The starting design was a 73-residue helical minibinder set against an exosome protein from a Desulfurococcaceae archaeon.

Target: MIKIVLELSAFVHSTEVEERVVSALLNAVPAELRSSLLQQVKRQSLEGYYGNVIKLVKLSVGRNAASSVLKYVLCSMSKTDREILLNTLGSRVESRRTRLHIRLSKQDLYLGRIVLSEGSDVIKVVASFEGAHRVDLSKVLREIGETCGS

Starting binder: NNNDDYDDEEEDLREADKGLLQRALSQLIRLMKEANSKASRKRVRKFLEFYPPEFVVALKAEAREELRRRRRQ

Predicted complex (target, then binder):
Amino acid sequence: MIKIVLELSAFVHSTEVEERVVSALLNAVPAELRSSLLQQVKRQSLEGYYGNVIKLVKLSVGRNAASSVLKYVLCSMSKTDREILLNTLGSRVESRRTRLHIRLSKQDLYLGRIVLSEGSDVIKVVASFEGAHRVDLSKVLREIGETCGS
Amino acid sequence: NNNDDYDDEEEDLREADKGLLQRALSQLIRLMKEANSKASRKRVRKFLEFYPPEFVVALKAEAREELRRRRRQ
Repeated sequence: MIKIVLELSAFVHSTEVEERVVSALLNAVPAELRSSLLQQVKRQSLEGYYGNVIKLVKLSVGRNAASSVLKYVLCSMSKTDREILLNTLGSRVESRRTRLHIRLSKQDLYLGRIVLSEGSDVIKVVASFEGAHRVDLSKVLREIGETCGS
Repeated sequence: NNNDDYDDEEEDLREADKGLLQRALSQLIRLMKEANSKASRKRVRKFLEFYPPEFVVALKAEAREELRRRRRQ
């Protein structure tokens, strides 16, 4: 069985309400996990392009919950977005480390919608797959998708 | 190996900070166009909660001006 860990992250700009960005981040996880995971959100300050302060909020999800979070993300997006994700895996995987990057719209997540995004100002979900070096990620993700909607 | 350790966070940070108003404006206009319904208007109101009041004032003003500009074209 493949072991998974996740990290979710987002930037918080001065033109955004921080607690709304954190709420958007937590809408990417199953509702029953949100209260405990909220307390684990880490914050750090970064220097933006213009020399301004940007906060980075991060949430690490360990092996006990990571699979359920990944399933939640995949099953909550539209079937169209899931197929786009699967058909574009080559551009989303760090091949040597078997890390999958899923980018989601920050504002749509705040609204409760999991929508793939192409931008840099996103909720970023990074799934790291531990175990054998050759993971057939397309097969793993399709198998997860087949369990959606029951 | 730099490719193996590459994290796109640095590239994302550089690009994410550019054009904040224009990206918010684009998203607001998209939401306004999705459906002309009560549900669509509720989504627009919730979207605006993402920003502090002074930014919302600016965003609404830019949206009105952009819509006027599109009608003239």

The binder's first helix lay across target strand residues Phe11, Leu46 and Ile54 and reached toward Asp121 and Gln107. Its second helix and the following loop met the target around Thr15, Val21 and Tyr110. All structures here were predicted, and every verdict on binding was computed from them rather than measured. Each variant was compared with the reference, the best design up to that point.

The first variant combined A16F, L20T and E34A. Ala16 had rested against target Phe11, Ser120 and Asp121, Leu20 against target His13, and Glu34 had no stable partner. The set was predicted to be highly deleterious. No reliable binding mode emerged, perhaps because phenylalanine overfilled the space at position 16.

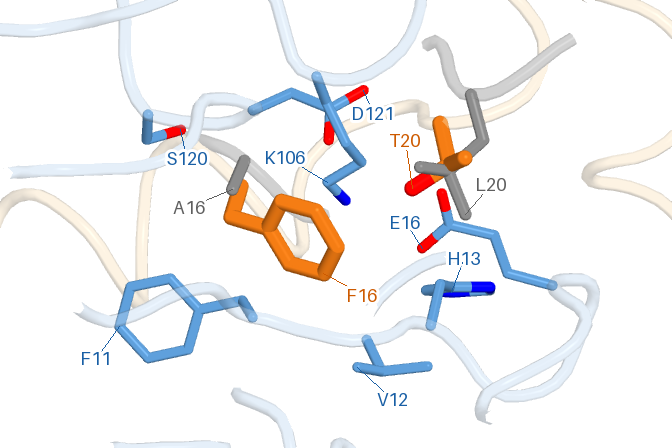
A16F and L20T near target Phe11, His13 and Asp121, with old side chains gray, new ones orange and target residues blue. Each close-up shows one of several predicted models, with close polar atoms joined by dashes; a bond that most other predictions lack is treated as absent in the text.

L13R, F47I and E49T altered Leu13, which lay on target Phe11, Leu46 and Ile54, and Phe47 and Glu49, which met target Gln107 and Tyr110 respectively. This variant ranked worse. Arg13 hydrogen-bonded to the target's Glu47 backbone but lost Ile54, suggesting that a charge suited this hydrophobic patch poorly.

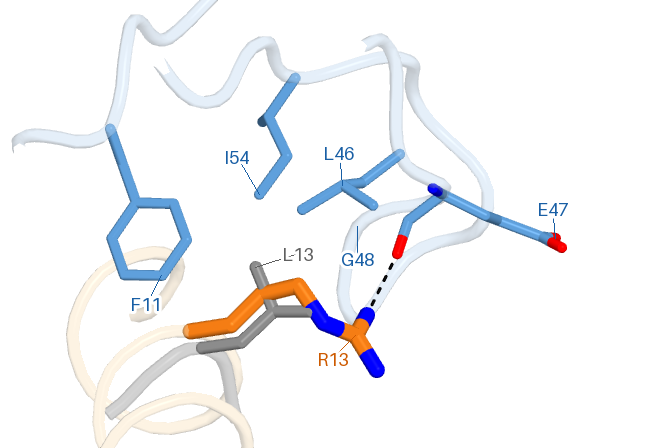
L13R beside target Phe11, Leu46, Glu47 and Ile54.

Next came E15F, E49D and F55E. Glu15 had grazed target Ser120, Glu49 had hydrogen-bonded to target Tyr110, and Phe55 had covered target Thr15. A much weaker binder was expected. The complex could not be modelled with confidence, leaving the cause unclear.

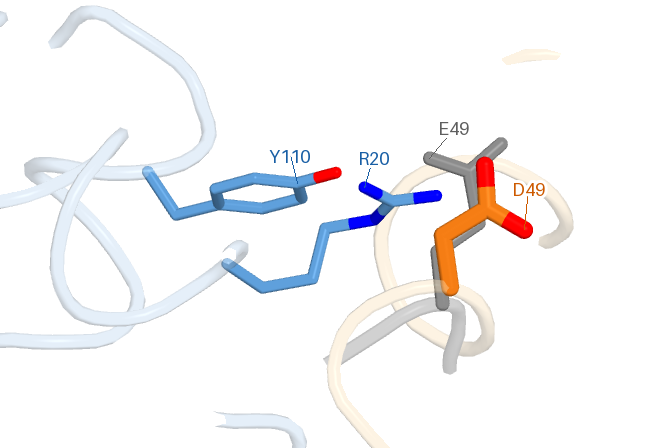
E49D with target Arg20 and Tyr110.

D17N, L20F and P52A changed Asp17, which hydrogen-bonded to target Asn52 and the Tyr49 backbone, along with Leu20 by target His13 and Pro52 by target Thr15 and Glu16. Together they were predicted to be harmful. Asn17 bonded to target His13 instead, and the wider reach of Phe20 apparently did not compensate.

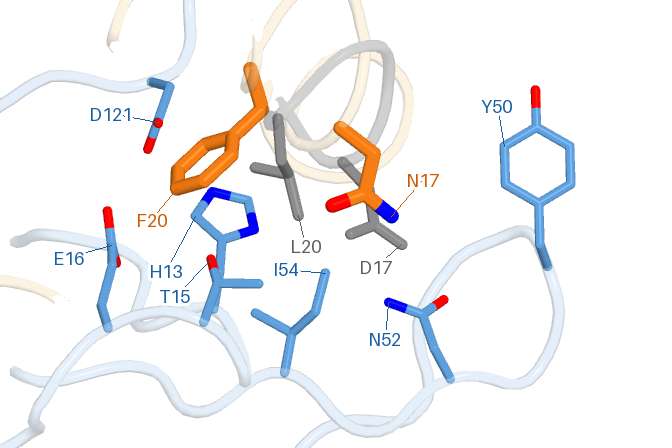
D17N and L20F among target His13, Thr15, Glu16 and Asn52.

D8L, D17M and F47M replaced Asp8, only loosely near target His101 and Lys124, the hydrogen-bonding Asp17, and Phe47 beside target Gln107. The result ranked far worse, with no dependable placement. Methionine's inability to reproduce the aspartate's hydrogen bonds may have contributed.

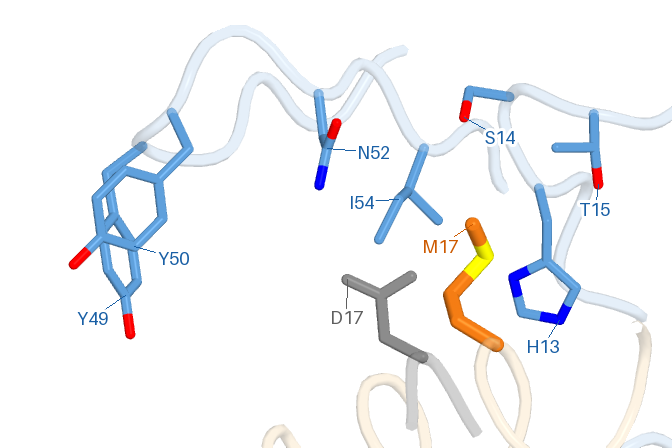
D17M near target Tyr49, Tyr50, Asn52 and Ile54.

In R23T, Q27E and E34K, the affected contacts were Arg23's salt bridge to target Asp121 and Gln27's hydrogen bond to target Gln107; Glu34 had none to speak of. The trio was predicted to be severely damaging. Its position on the target was uncertain, though Glu27 might have been repelled by target Asp108.

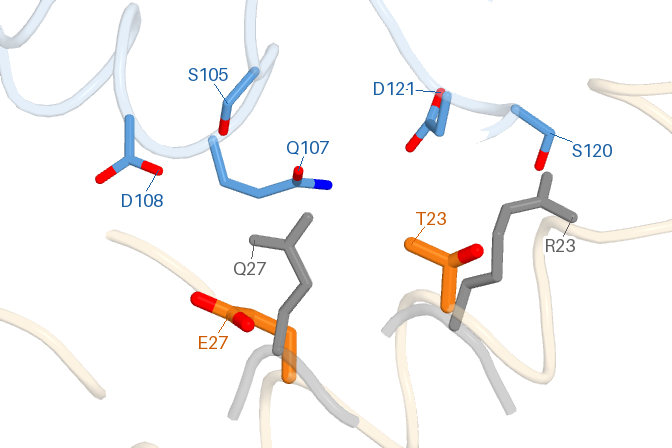
Q27E and R23T with target Gln107, Asp108 and Asp121.

D8N, D17N and Q27A revisited the peripheral Asp8, Asp17 at target Tyr49 and Asn52, and Gln27 at target Gln107. Predicted binding was much weaker. Asn17 only skimmed the target and Ala27 held no lasting contact, so the first helix probably lost two polar anchors.

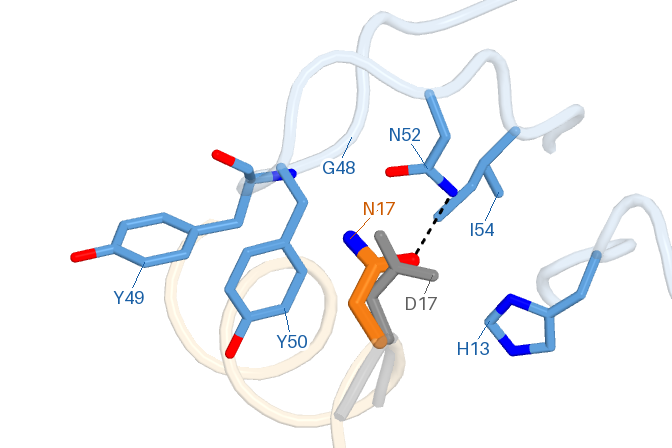
D17N near target His13, Asn52 and Ile54.

D17Q came with F50H and Y51S. Besides Asp17's hydrogen bonds, these involved Phe50, nestled among target Arg20, Val21, Gln107 and Tyr110, and Tyr51, bonded to target Gln107. The combination was predicted to be strongly deleterious and gave no trustworthy complex. Histidine may have been too polar for the site around target Val21.

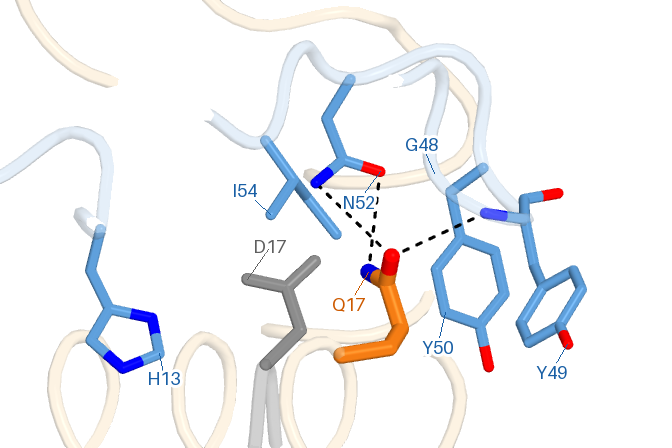
D17Q beside target Tyr49, Asn52 and Ile54.

D4K, L13M and L20V changed Asp4, salt-bridged to target Arg96, and the leucines at target Phe11 and His13. This design ranked worse. Lys4 found no regular partner, while Met13 and Val20 kept their predecessors' neighbors. Hydrogen bonds to target Ser120 and Gln107 disappeared elsewhere, hinting at a subtle shift of the helix.

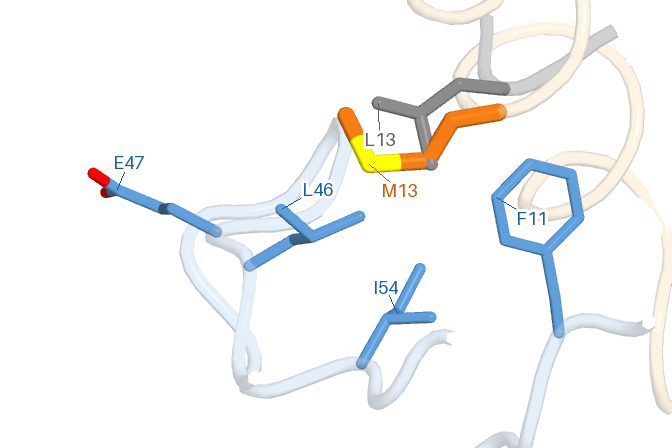
L13M against target Phe11, Leu46 and Ile54.

Y51Q, P52K and F55N replaced three residues that together covered target Thr15 and Glu16. They were predicted to be very harmful, and the binder had no convincing placement. Exchanging rings for flexible polar side chains plausibly cost both packing and loop rigidity.

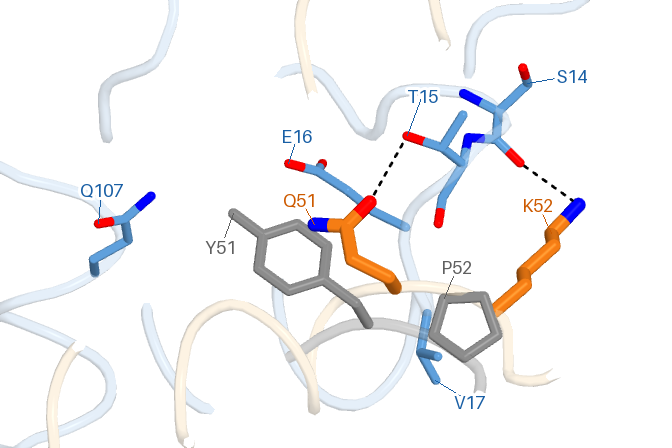
P52K and Y51Q near target Thr15, Glu16 and Gln107.

E15R, A16S and K46I involved Glu15 and Ala16, both near target Ser120, and Lys46, which lay along target Tyr110 and Leu111. The variant ranked far below the reference. Without a reliable model, the loss could not be traced to any one mutation.

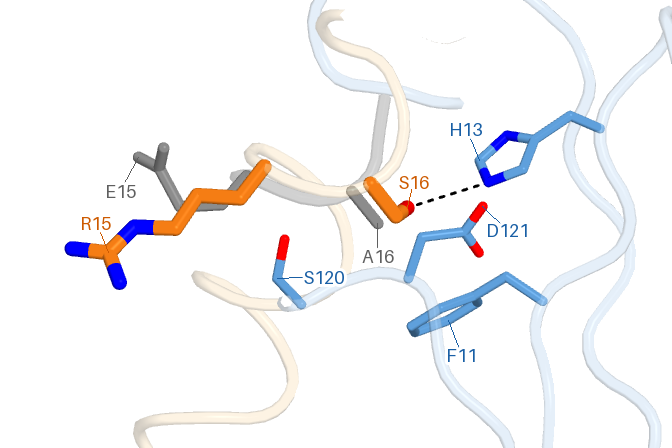
A16S and E15R by target Phe11, His13, Ser120 and Asp121.

D4L, A16S and D17E changed Asp4 at target Arg96, Ala16 at target Phe11, Ser120 and Asp121, and Asp17 at target Tyr49 and Asn52. They were predicted to be beneficial, and all three entered the new reference. Leu4 lacked a consistent contact, but Ser16 gained a hydrogen bond to target His13. Glu17 kept both of the aspartate's hydrogen bonds and also reached target Gly48. A small hydroxyl and a longer acid may thus have improved the fit, although neither was tested alone. Serine had also appeared in the preceding variant, so the accompanying mutations evidently mattered.

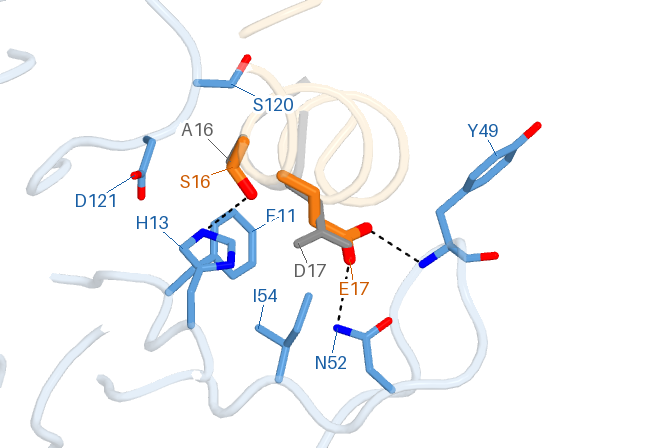
D17E and A16S with target His13, Tyr49, Asn52 and Asp121.

On this background, L20Q, R43S and F55Q altered residues touching target His13, Leu111 and Thr15, respectively. A far weaker binder was expected. Gln20 added a hydrogen bond to target Thr15, but Ser43 and Gln55 scarcely reached their partners, so lost packing probably outweighed it.

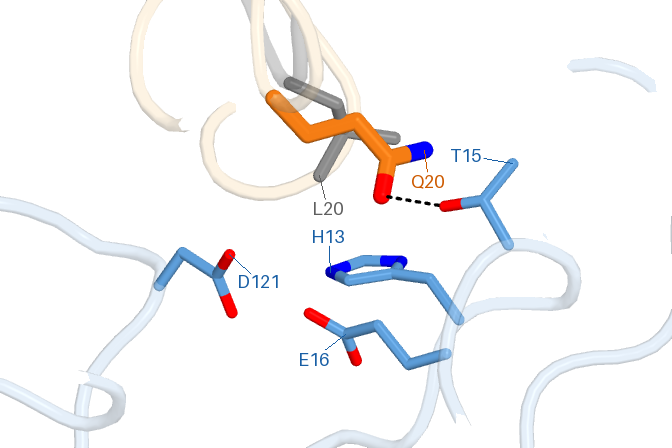
L20Q near target His13, Thr15 and Asp121.

L20A, R23D and F50L replaced Leu20 at target His13, Arg23 with its salt bridge to target Asp121, and Phe50 between target Val21 and Tyr110. The set was predicted to be advantageous and became the reference. Ala20 now touched target Asp121 as well, and Asp23 hydrogen-bonded to the backbone of target Ser120 and Asp121. Leu50 retained most of the hydrophobic site and the backbone bond to target Val17. Shorter side chains may have let the first helix settle against the target loop, where a carboxylate could accept bonds from backbone amides, though the credit belongs to the three jointly.

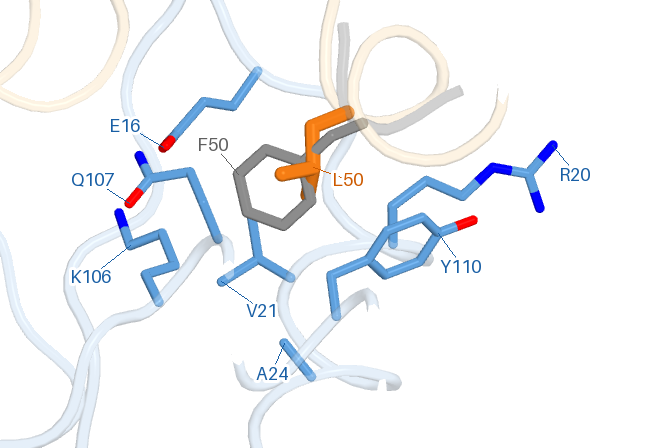
F50L among target Arg20, Val21, Gln107 and Tyr110.

Y6V, D7S and L21F changed Tyr6, against target Glu94, Asp7, near that acid and salt-bridged to target Arg99, and Leu21, which had no stable contact. The outcome was predicted to be neutral, and the reference was kept. None of the new residues engaged the target consistently, suggesting that this part of the binder's tail contributed little overall.

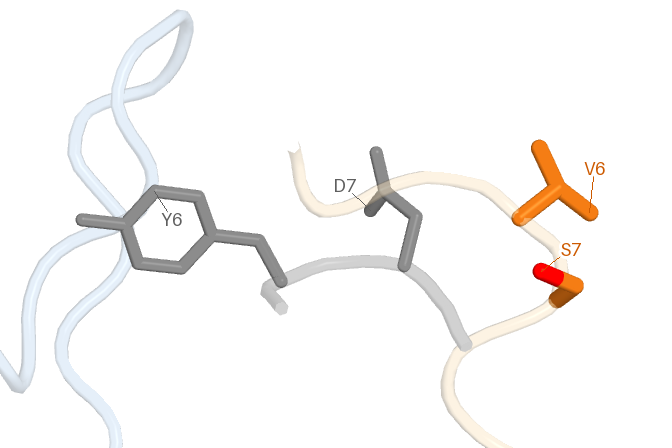
Y6V and D7S, with the old binder laid onto the new pose and no target residue close enough to draw.

E15Q, D23H and R43M altered the backbone-binding Asp23, plus Glu15 and Arg43, which brushed target Ser120 and Leu111 respectively. This variant ranked far worse. His23 bonded to target Gln107 instead of the loop, a likely loss that firmer contacts from Gln15 and Met43 did not offset.

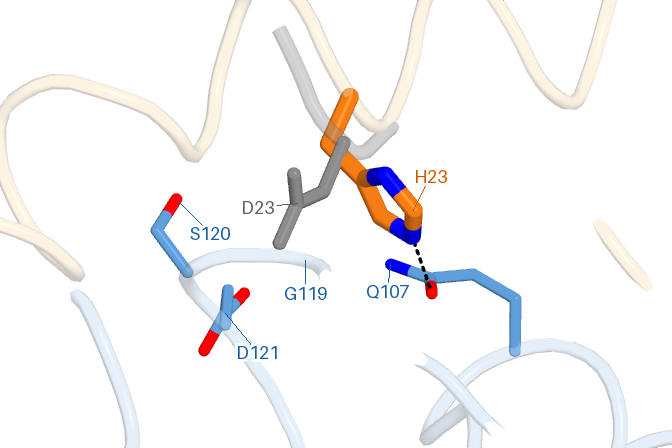
D23H with target Gln107, Gly119, Ser120 and Asp121.

Y6F, D23G and Q27L replaced Tyr6 at target Glu94, Asp23 at the target's Ser120 loop, and Gln27, by then hydrogen-bonded to target Asp108. They were predicted to be highly damaging. Phe6 spread over target Arg92 to Glu94 and His101, but Gly23 and Leu27 lost the side-chain hydrogen bonds. Glycine may also have loosened the helix.

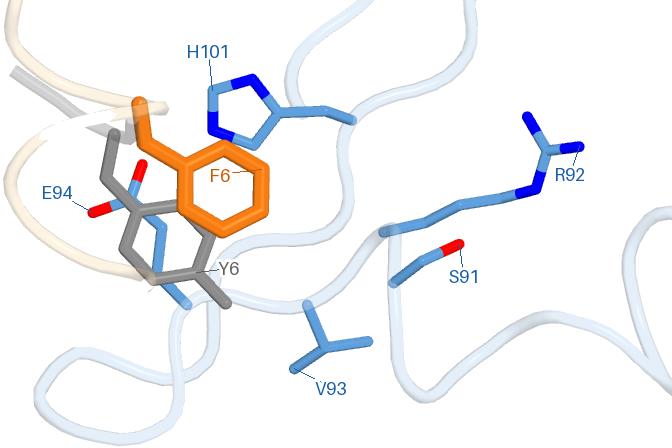
Y6F near target Arg92, Val93, Glu94 and His101.

The best design overall carried D4L, A16S, D17E, L20A, R23D and F50L. It ranked far better than the start, with a confidently predicted interface.

Final binder: NNNLDYDDEEEDLRESEKGALQDALSQLIRLMKEANSKASRKRVRKFLELYPPEFVVALKAEAREELRRRRRQ

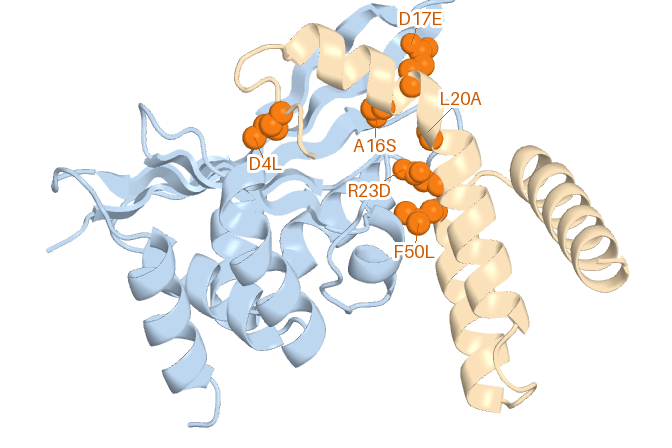
The whole final complex, with the target pale blue, the binder pale orange and side chains that differ from the start as orange spheres.

Because mutations always came in groups, the preferences at single positions remain inferences. Along the binder's first helix, the predictions favored leucine at 13 for the target's Phe11, Leu46 and Ile54 patch, and small residues at 16 and 20 beside target His13 and Asp121. They favored an acid at 17, preferably glutamate, for target Asn52 and the Tyr49 backbone, aspartate at 23 for the backbone of target Ser120 and Asp121, and glutamine at 27 for target Gln107 and Asp108.

Further along the binder, they favored a hydrophobic residue such as leucine at 50, between target Val21 and Tyr110, with Tyr51, Pro52 and Phe55 retained over target Thr15 and Glu16. Binder positions 6, 7 and 21 appeared permissive. The changes to avoid, on these predictions, were a positive charge at 13, aromatic bulk at 16 or 20, an uncharged residue at 17, loss of the hydrogen bonds at 23 and 27, and polar replacements at 50 or 55.